The target was the UPF0235 protein E3J93_05875 from Chloroflexota, or possibly one domain of it. Its binding site comprised a central helix, the C-terminal helix and tail, and a loop and strand nearer the N-terminus.

Target sequence: MNTGMVIEKIKIWVQVHPNARRNEVQGEKDGIWQLKIAAPPVRGRANQELINFLSDVLQVSKSNLAIEKGLSRRRKLIDIRGLAQEQVKARFNDIIRQQL

The starting binder was an antibody Fv: VH: EVQLVESGGGLVQPGGSLRLSCAASGFTFSRSIMNWVRQAPGKGLEWVGEIGFRVSRYTTHYAESVKGRFTISRDDSKNSLYLQMNSLKTEDTAVYYCARNGVGLGDSPGSPSYSAPWGQGTTVTVSS VL: DIVMTQTPLSLSVTPGQPASISCKSSQSLQINPKYTTLNWVLQKPGQSPQRLIYEASYRDSGVPDRFSGSGSGTDFTLKISRVEAEDVGVYYCMQSLDSRTFGQGTKLEIK

In silico complex, binder last:
């Protein structure tokens, strides 16, 4: 039997805390993932670092990530291709456990 | 199964340098935050510094007492952590331990990935 | 910096009796919604430190169930329900929220 692959497309809300000393996942509050980003919030540097961080945490290519809303805001809606909601949650939780 | 083995300690004069190594095995070193912790003779535990992994861009952070003199690095291909100590002072005399943060990968209680191993330590003596 | 304060600093216990060690942090150690960044570490005489408890209340692998941790926010407790001779050593609480800071240590002895 030949089973076709369906590429998941999901969206998550993140709250970015820029100027952090390192990139971290700080948990989820009311459906919004709290992320510390080690970059200043100027000239798109925090946004670039956010995408780099998410690519590494979620183990997806950067081309599968986009900031749909909040380019100039700390609260951002992120489009993710190639993962289900529960996979994203699991990978964020794995990072939190390594931070503990 | 999970092991950390420190080496490179020794006797050195104030102002000298040493490089400590920590060999890791039995866990996914490349996805672990690693720390150096020290203990001066007869004293408590003191955090020295940390180094992240890829997701944090391998950023390092140091206790104020060692900032500017000590440098933490890692080589994920060799499962090795390093501490370069320069401009050593008598107050740096201690047993130095490497340690892993976290609870490992996954949610399997009682597995080796839930241990937080400490090595045996390596002794640094800074004395004139 | 997050300051960790342990009481007592020394504890002498008759074998078979309970022991209790308090640890207070200068700020909350909670990460929403469910993580607690408080650990207990034991250093037995002549040995390297070993983690006993993570996330305030979870025993590490191989730790006897007579050890229990509790607390949240800024106030934490380690209890030993029945102290045994092998439990002697120095107990440290340690926060892992921001940098790593240890309490002063509590030396447990058998009297």
């Amino acid at each position: 039997m030949n089973t076709g692959m369906v590429i998941e497309k999901i969206k998550i809300w993140v709250q970015v805390h820029p100027n952090a000393r390192r990139n971290e996942v700080q948990g989820e509050k009311d459906g919004i993932w709290q992320l510390k980003i080690a970059a200043p919030p100027v000239r798109g540097r925090a946004n670039q670092e956010l995408i780099n961080f998410l690519s590494d945490v979620l183990q997806v290519s950067k081309s599968n990530l986009a900031i749909e809303k909040g380019l100039s805001r700390r609260r951002k809606l992120i489009d993710i291709r190639g993962l289900a909601q529960e996979q994203v949650k699991a990978r964020f939780n794995d990072i939190i456990r390594q931070q503990l | 199964e999970v092991q950390l083995v420190e080496s490179g300690g020794g006797l050195v004069q104030p102002g000298g340098s040493l490089r400590l190594s920590c060999a890791a095995s039995g866990f996914t070193f490349s996805r672990s935050i690693m720390n150096w912790v020290r203990q001066a003779p007869g004293k408590g535990l003191e955090w020295v510094g940390e180094i992240g992994f890829r997701v944090s861009r391998y950023t390092t952070h140091y206790a104020e007492s060692v900032k500017g003199r000590f440098t933490i690095s890692r080589d994920d291909s060799k499962n090795s952590l390093y501490l370069q100590m320069n401009s050593l002072k008598t107050e740096d005399t201690a047993v130095y331990y490497c340690a892993r943060n976290g609870v490992g990968l996954g949610d399997s209680p009682g597995s080796p990935s839930y241990s937080a191993p400490w090595g045996q330590g390596t002794t640094v003596t800074v004395s004139s | 910096d997050i300051v960790m304060t342990q009481t007592p600093l020394s504890l002498s216990v008759t074998p078979g009796q309970p022991a209790s060690i308090s640890c207070k942090s200068s700020q909350s150690l909670q990460i929403n919604p469910k993580y607690t960044t408080l650990n207990w570490v034991l250093q037995k005489p002549g040995q390297s430190p070993q983690r006993l408890i993570y996330e305030a209340s979870y025993r590490d692998s191989g730790v006897p169930d007579r050890f229990s941790g509790s607390g949240s926010g800024t106030d934490f407790t380690l209890k030993i329900s029945r102290v045994e001779a092998e439990d002697v050593g120095v107990y440290y609480c340690m926060q892992s929220l921001d940098s790593r800071t240890f309490g002063q240590g509590t030396k447990l002895e058998i009297k």

All complexes described here were modelled, and their binding outcomes were predicted rather than measured. Numbering is sequential along each chain. Binder residues carry the label VH or VL, and all others belong to the target. Each step applied several swaps to the template, the best design so far.

At the outset, VH Val55 lay against target Phe53, Asp56, Val57 and Ile95, while VH Arg54 and VH Arg57 formed salt bridges with Asp56 and Glu49, respectively. CDR-H3 and CDR-L1 met the target's C-terminal end.

In step 1, VH Val103Pro + VH Asp107Glu + VL Ser99Asp was predicted to diminish binding. VH Val103 had packed against Arg97 and shared a backbone hydrogen bond with it, whereas proline bonded to Gln98 instead. The other two positions only grazed the target, so losing the hold on Arg97 was a plausible cause.

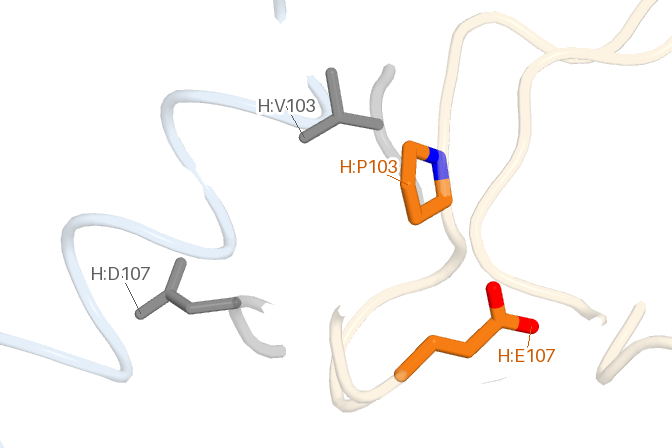
VH Val103Pro + VH Asp107Glu, with the old binder laid onto the new pose, old side chains gray and new ones orange; target residues, blue in other close-ups, are too distant to appear. Each close-up shows one of several predicted models, with close polar atoms joined by dashes; only those that persist from model to model count as bonds in the text.

Predicted affinity increased in step 2 with VH Val55Pro + VL Ile31Phe, which became the template. VL Ile31 had packed only against Gln26, but the larger phenylalanine also reached Ile96, Gln99 and Leu100, bridging the strand and the C-terminal end. VH Pro55 kept valine's backbone hydrogen bond to Asn23 and its packing, except against Ile95. Better hydrophobic burial, a stiffer CDR-H2, or both may have helped.

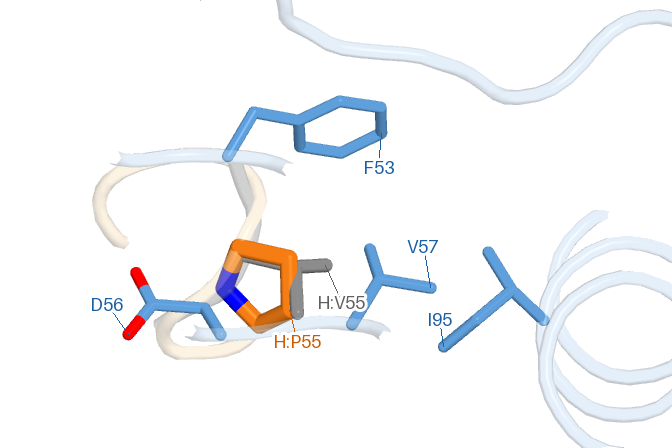
VH Val55Pro beside target Phe53, Asp56, Val57 and Ile95.

Step 3, VH Arg31His + VL Tyr35Phe, was predicted to be harmful. Histidine lost the arginine's hydrogen bond to the Asp56 backbone and its packing against Gln59. VL Phe35 added Asn93 and Arg97 to tyrosine's contacts, suggesting that the cost lay in the shorter reach of VH His31.

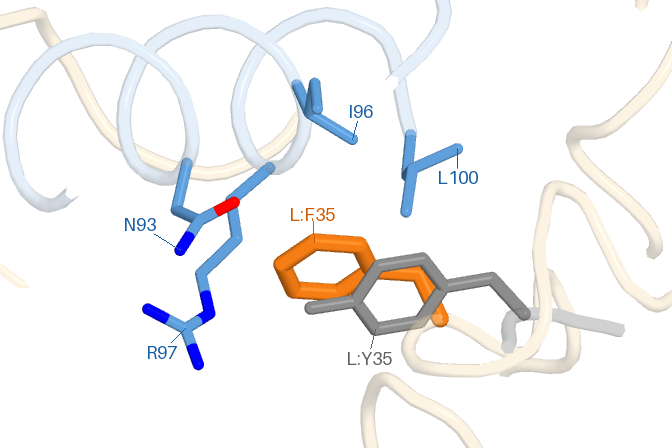
VL Tyr35Phe beside target Asn93, Ile96, Arg97 and Leu100.

With VH Arg31His + VH Ile33Thr + VL Tyr58Lys in step 4, computed binding went down. The bond to Asp56 again disappeared, and threonine gave up isoleucine's packing against Gln98 and Gln99. VL Lys58 also placed a positive charge near Arg97, a possible source of repulsion.

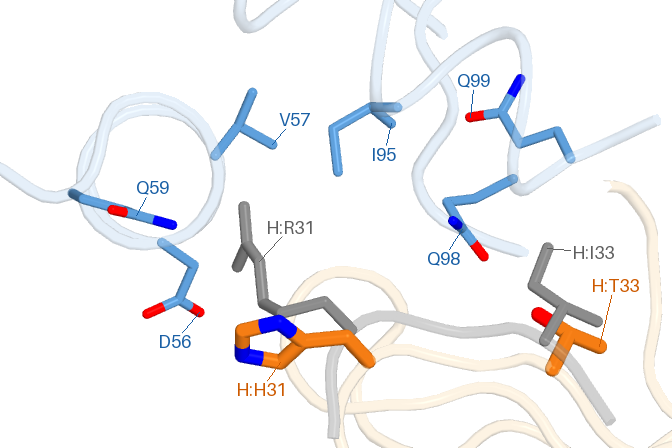
VH Arg31His + VH Ile33Thr near target Asp56, Gln59, Gln98 and Gln99.

In step 5, VH Ser32Val + VH Ile33Thr + VL Gln30Arg decreased predicted affinity. VH Val32 and VH Thr33 only brushed Gln98, and VL Arg30 found no lasting partner. The loss of isoleucine's packing, along with a hydrogen bond from VH Asn101 to the Gln98 backbone, may have loosened this region.

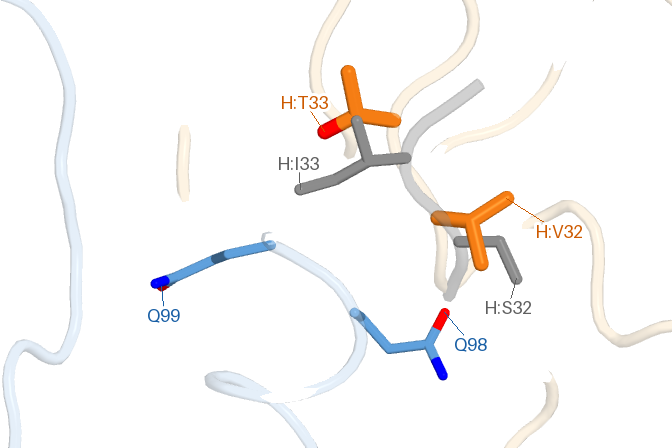
VH Ser32Val + VH Ile33Thr near target Gln98 and Gln99.

Step 6 combined VH Pro55Val + VH Val103Pro + VH Gly104Pro and was predicted to be damaging. The restored valine regained Ile95, but VH Phe53 lost it. As in step 1, VH Pro103 gave up packing against Arg97, while VH Pro104 stayed at the margin of Gln98. No single swap could be blamed.

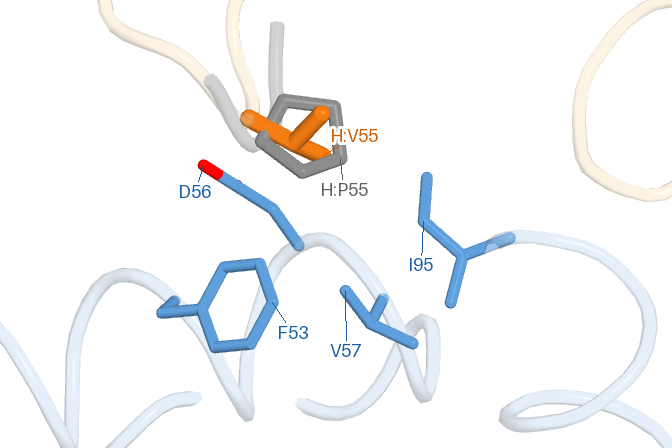
VH Pro55Val beside target Phe53, Asp56, Val57 and Ile95.

In step 7, VH Gly104Arg + VL Ser96Asp + VL Asp98Thr sent computed binding sharply down. The complex could not be modelled reliably, leaving the new contacts unknown. In the template, VL Ser96 had hydrogen-bonded to the Leu100 backbone and VL Asp98 had paired with Arg21. Threonine could not preserve that salt bridge, and a bulky arginine near target Arg97 may have added crowding or repulsion.

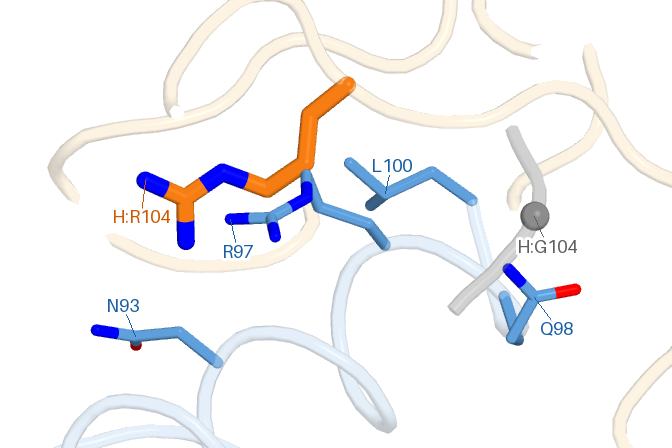
VH Gly104Arg, laid onto the earlier design's pose, near target Asn93, Arg97, Gln98 and Leu100.

VH Pro55Val + VH Val103Pro + VL Tyr35Phe, in step 8, was predicted to diminish binding. VL Phe35 again broadened its packing, but VH Pro103 lost Arg97 and VH Val55 traded Val57 for Ile95. Both VH swaps had appeared in step 6, making them the likelier liabilities.

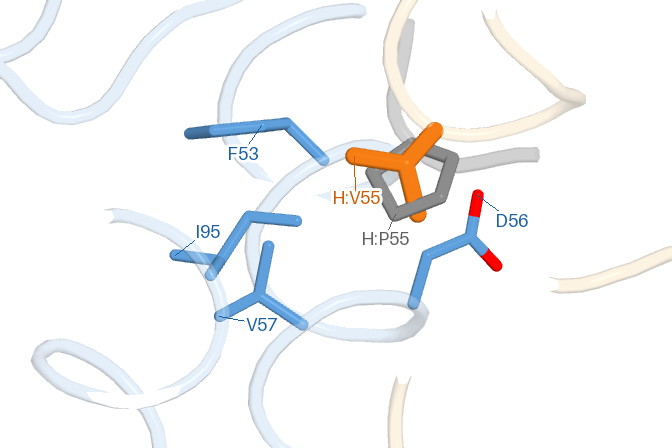
VH Pro55Val with target Phe53, Asp56, Val57 and Ile95.

Step 9 introduced VH Phe53Met + VH Arg57Tyr + VL Ser96Phe, and predicted affinity decreased greatly. No dependable binding arrangement emerged. The swaps removed an aromatic ring from Ile95, the positive partner of Glu49, and a small hydrogen bond donor beside Leu100, any of which could have mattered.

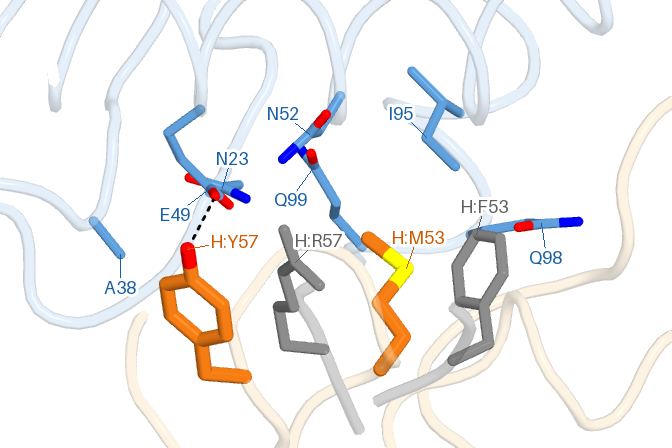
VH Phe53Met + VH Arg57Tyr with target residues including Glu49, Asn52, Ile95 and Gln98.

In step 10, VH Ile33Thr + VH Gly104Pro + VL Tyr35Phe was predicted to boost binding and became the template. VH Thr33 replaced isoleucine's packing with side-chain and backbone hydrogen bonds to Gln98, whose amide suits polar partners. VH Asn101 gained a backbone bond to the same residue. VL Phe35 covered Asn93 and Arg97 as well as Ile96 and Leu100. VH Pro104 made little contact but may have shaped its loop. Each swap had appeared in a rejected combination, so their value seemed to depend on the accompanying changes.

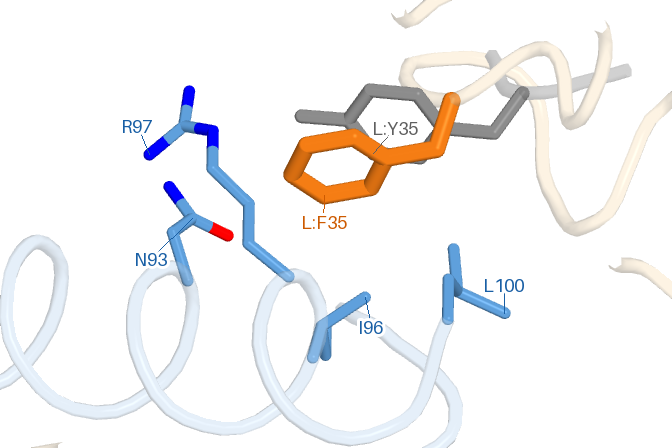
VL Tyr35Phe with target Asn93, Ile96, Arg97 and Leu100.

Step 11, VH Thr59Gln + VH Asn101His + VL Ser96Val, was predicted to be harmful. Histidine lost asparagine's hydrogen bonds with Gln98, and valine, lacking a hydroxyl, merely rested against Leu100. VH Gln59 kept the contact with Arg22, so the missing hydrogen bonds offered the simplest explanation.

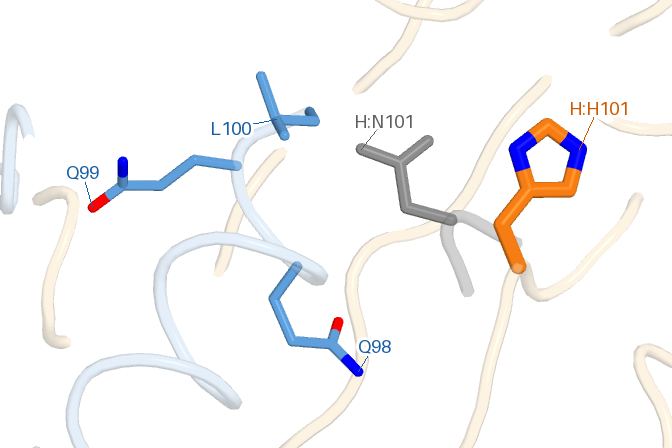
VH Asn101His near target Gln98, Gln99 and Leu100.

After VH Phe53Tyr + VH Arg54His + VH Ser56Gln in step 12, computed binding went far down. The more polar tyrosine lost hydrophobic Ile95, and histidine reduced the Asp56 salt bridge to a hydrogen bond. Bonds from the VH backbone to Gln98 also vanished. New packing of VH Gln56 against Arg22 apparently could not compensate.

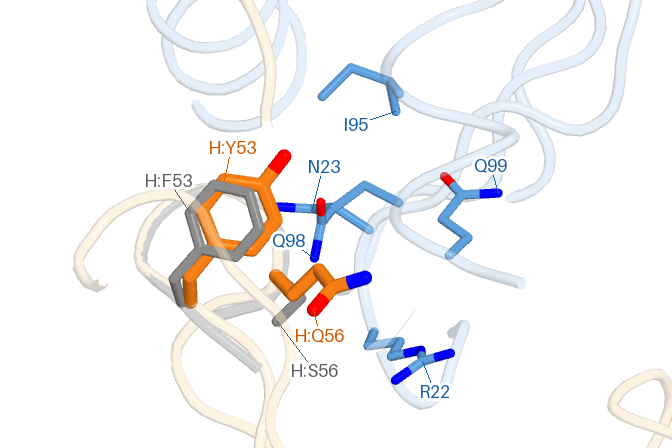
VH Phe53Tyr + VH Ser56Gln near target Arg22, Asn23, Ile95 and Gln98.

In step 13, VH Arg57Lys + VL Phe35Lys was predicted to be severely damaging. VH Lys57 preserved the salt bridge with Glu49, but VL Lys35 retained only Leu100 among the ring's partners. A flexible, charged chain was probably a poor match for hydrophobic Ile96 and positive Arg97.

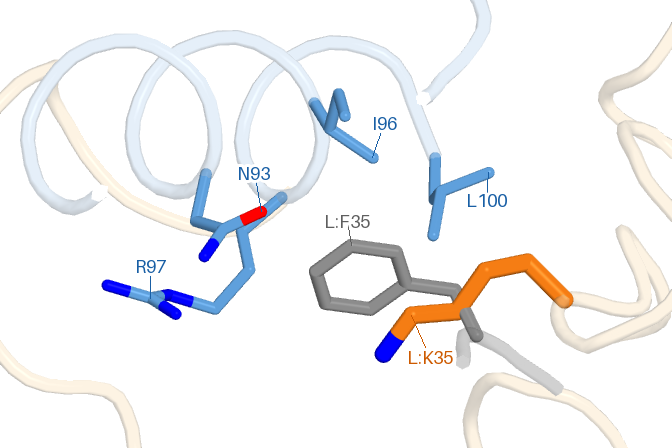
VL Phe35Lys beside target Asn93, Ile96, Arg97 and Leu100.

VH Arg31Ser + VH Ser32Ala + VH Gly106Ala decreased predicted affinity steeply in step 14. Serine lost the hydrogen bond that VH Arg31 made to Gln59 in this template, while the other positions remained marginal. These modest contact changes did not explain the size of the drop.

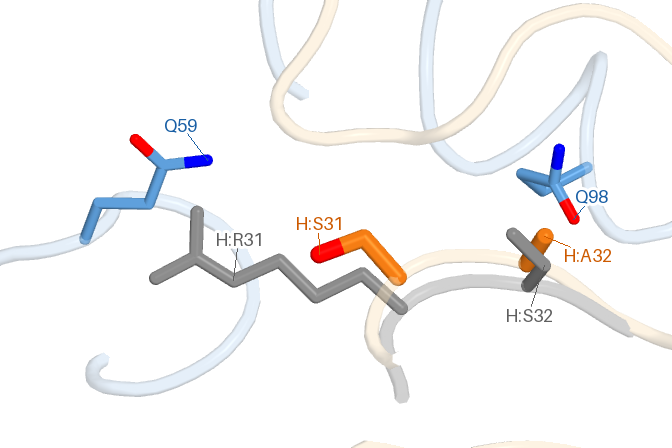
VH Arg31Ser + VH Ser32Ala near target Gln59 and Gln98.

Step 15, VL Lys34Asp + VL Phe35Tyr + VL Arg100Leu, was predicted to diminish binding greatly. Aspartate removed a like charge near Arg97 but gained no stable contact, and neither it nor tyrosine kept the packing against Asn93. The hydrogen bond from VL Arg100 to the backbone of target Leu100 disappeared, as did those between VH Thr33 and Gln98. These losses presumably outweighed any relief of repulsion.

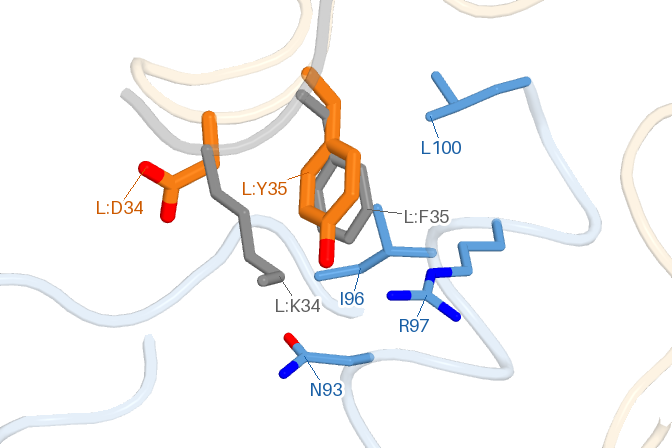
VL Lys34Asp + VL Phe35Tyr near target Asn93, Ile96, Arg97 and Leu100.

In step 16, VH Ser32Val + VH Gly110Asp + VL Thr37Ala was predicted to be advantageous and was kept. VH Val32 packed against Gln98, which serine had only skimmed. VL Ala37 maintained contact with Leu100, and VH Asp110 had no consistent partner. The added packing may have helped, although it had not formed with the same valine in step 5.

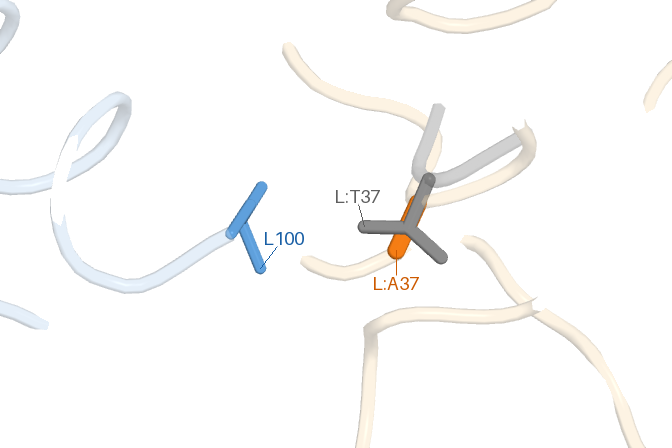
VL Thr37Ala beside target Leu100.

This design was the best overall, with predicted affinity far above that of the start. It carried VH Ser32Val + Ile33Thr + Val55Pro + Gly104Pro + Gly110Asp and VL Ile31Phe + Tyr35Phe + Thr37Ala.

Final sequence: VH: EVQLVESGGGLVQPGGSLRLSCAASGFTFSRVTMNWVRQAPGKGLEWVGEIGFRPSRYTTHYAESVKGRFTISRDDSKNSLYLQMNSLKTEDTAVYYCARNGVPLGDSPDSPSYSAPWGQGTTVTVSS VL: DIVMTQTPLSLSVTPGQPASISCKSSQSLQFNPKFTALNWVLQKPGQSPQRLIYEASYRDSGVPDRFSGSGSGTDFTLKISRVEAEDVGVYYCMQSLDSRTFGQGTKLEIK

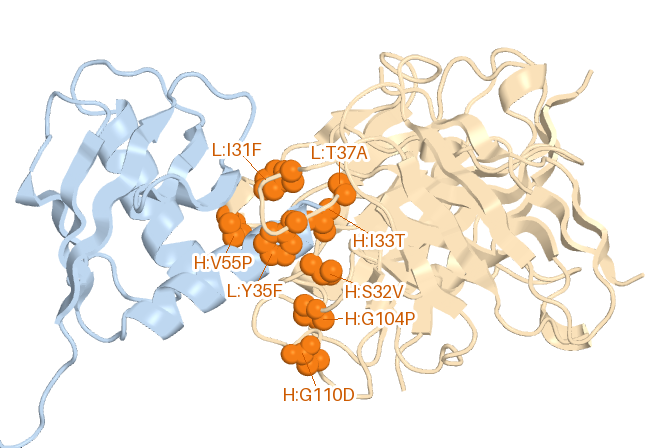
The whole final complex, with the target pale blue, the binder pale orange and side chains that differ from the start as orange spheres.

The predictions favored hydrophobic cover for target Ile96 and Leu100, supplied by VL Phe31 and VL Phe35, with the small, polar VL Ser96 bonding to the Leu100 backbone. Around Gln98, they favored the compact hydrogen-bonding side chains of VH Thr33 and VH Asn101, flanked by VH Val32. In CDR-H2, they favored nonpolar VH Phe53 and VH Pro55 over the patch formed by target Phe53 and Ile95, with positive VH Arg54 and VH Arg57 facing Asp56 and Glu49.

Because swaps came in groups, the individual preferences remained inferences. The predictions disfavored combinations that shortened VH Arg31, put proline at VH 103, replaced VL Ser96 or VH Asn101, put lysine at VL 35, or removed a positive charge from CDR-H2.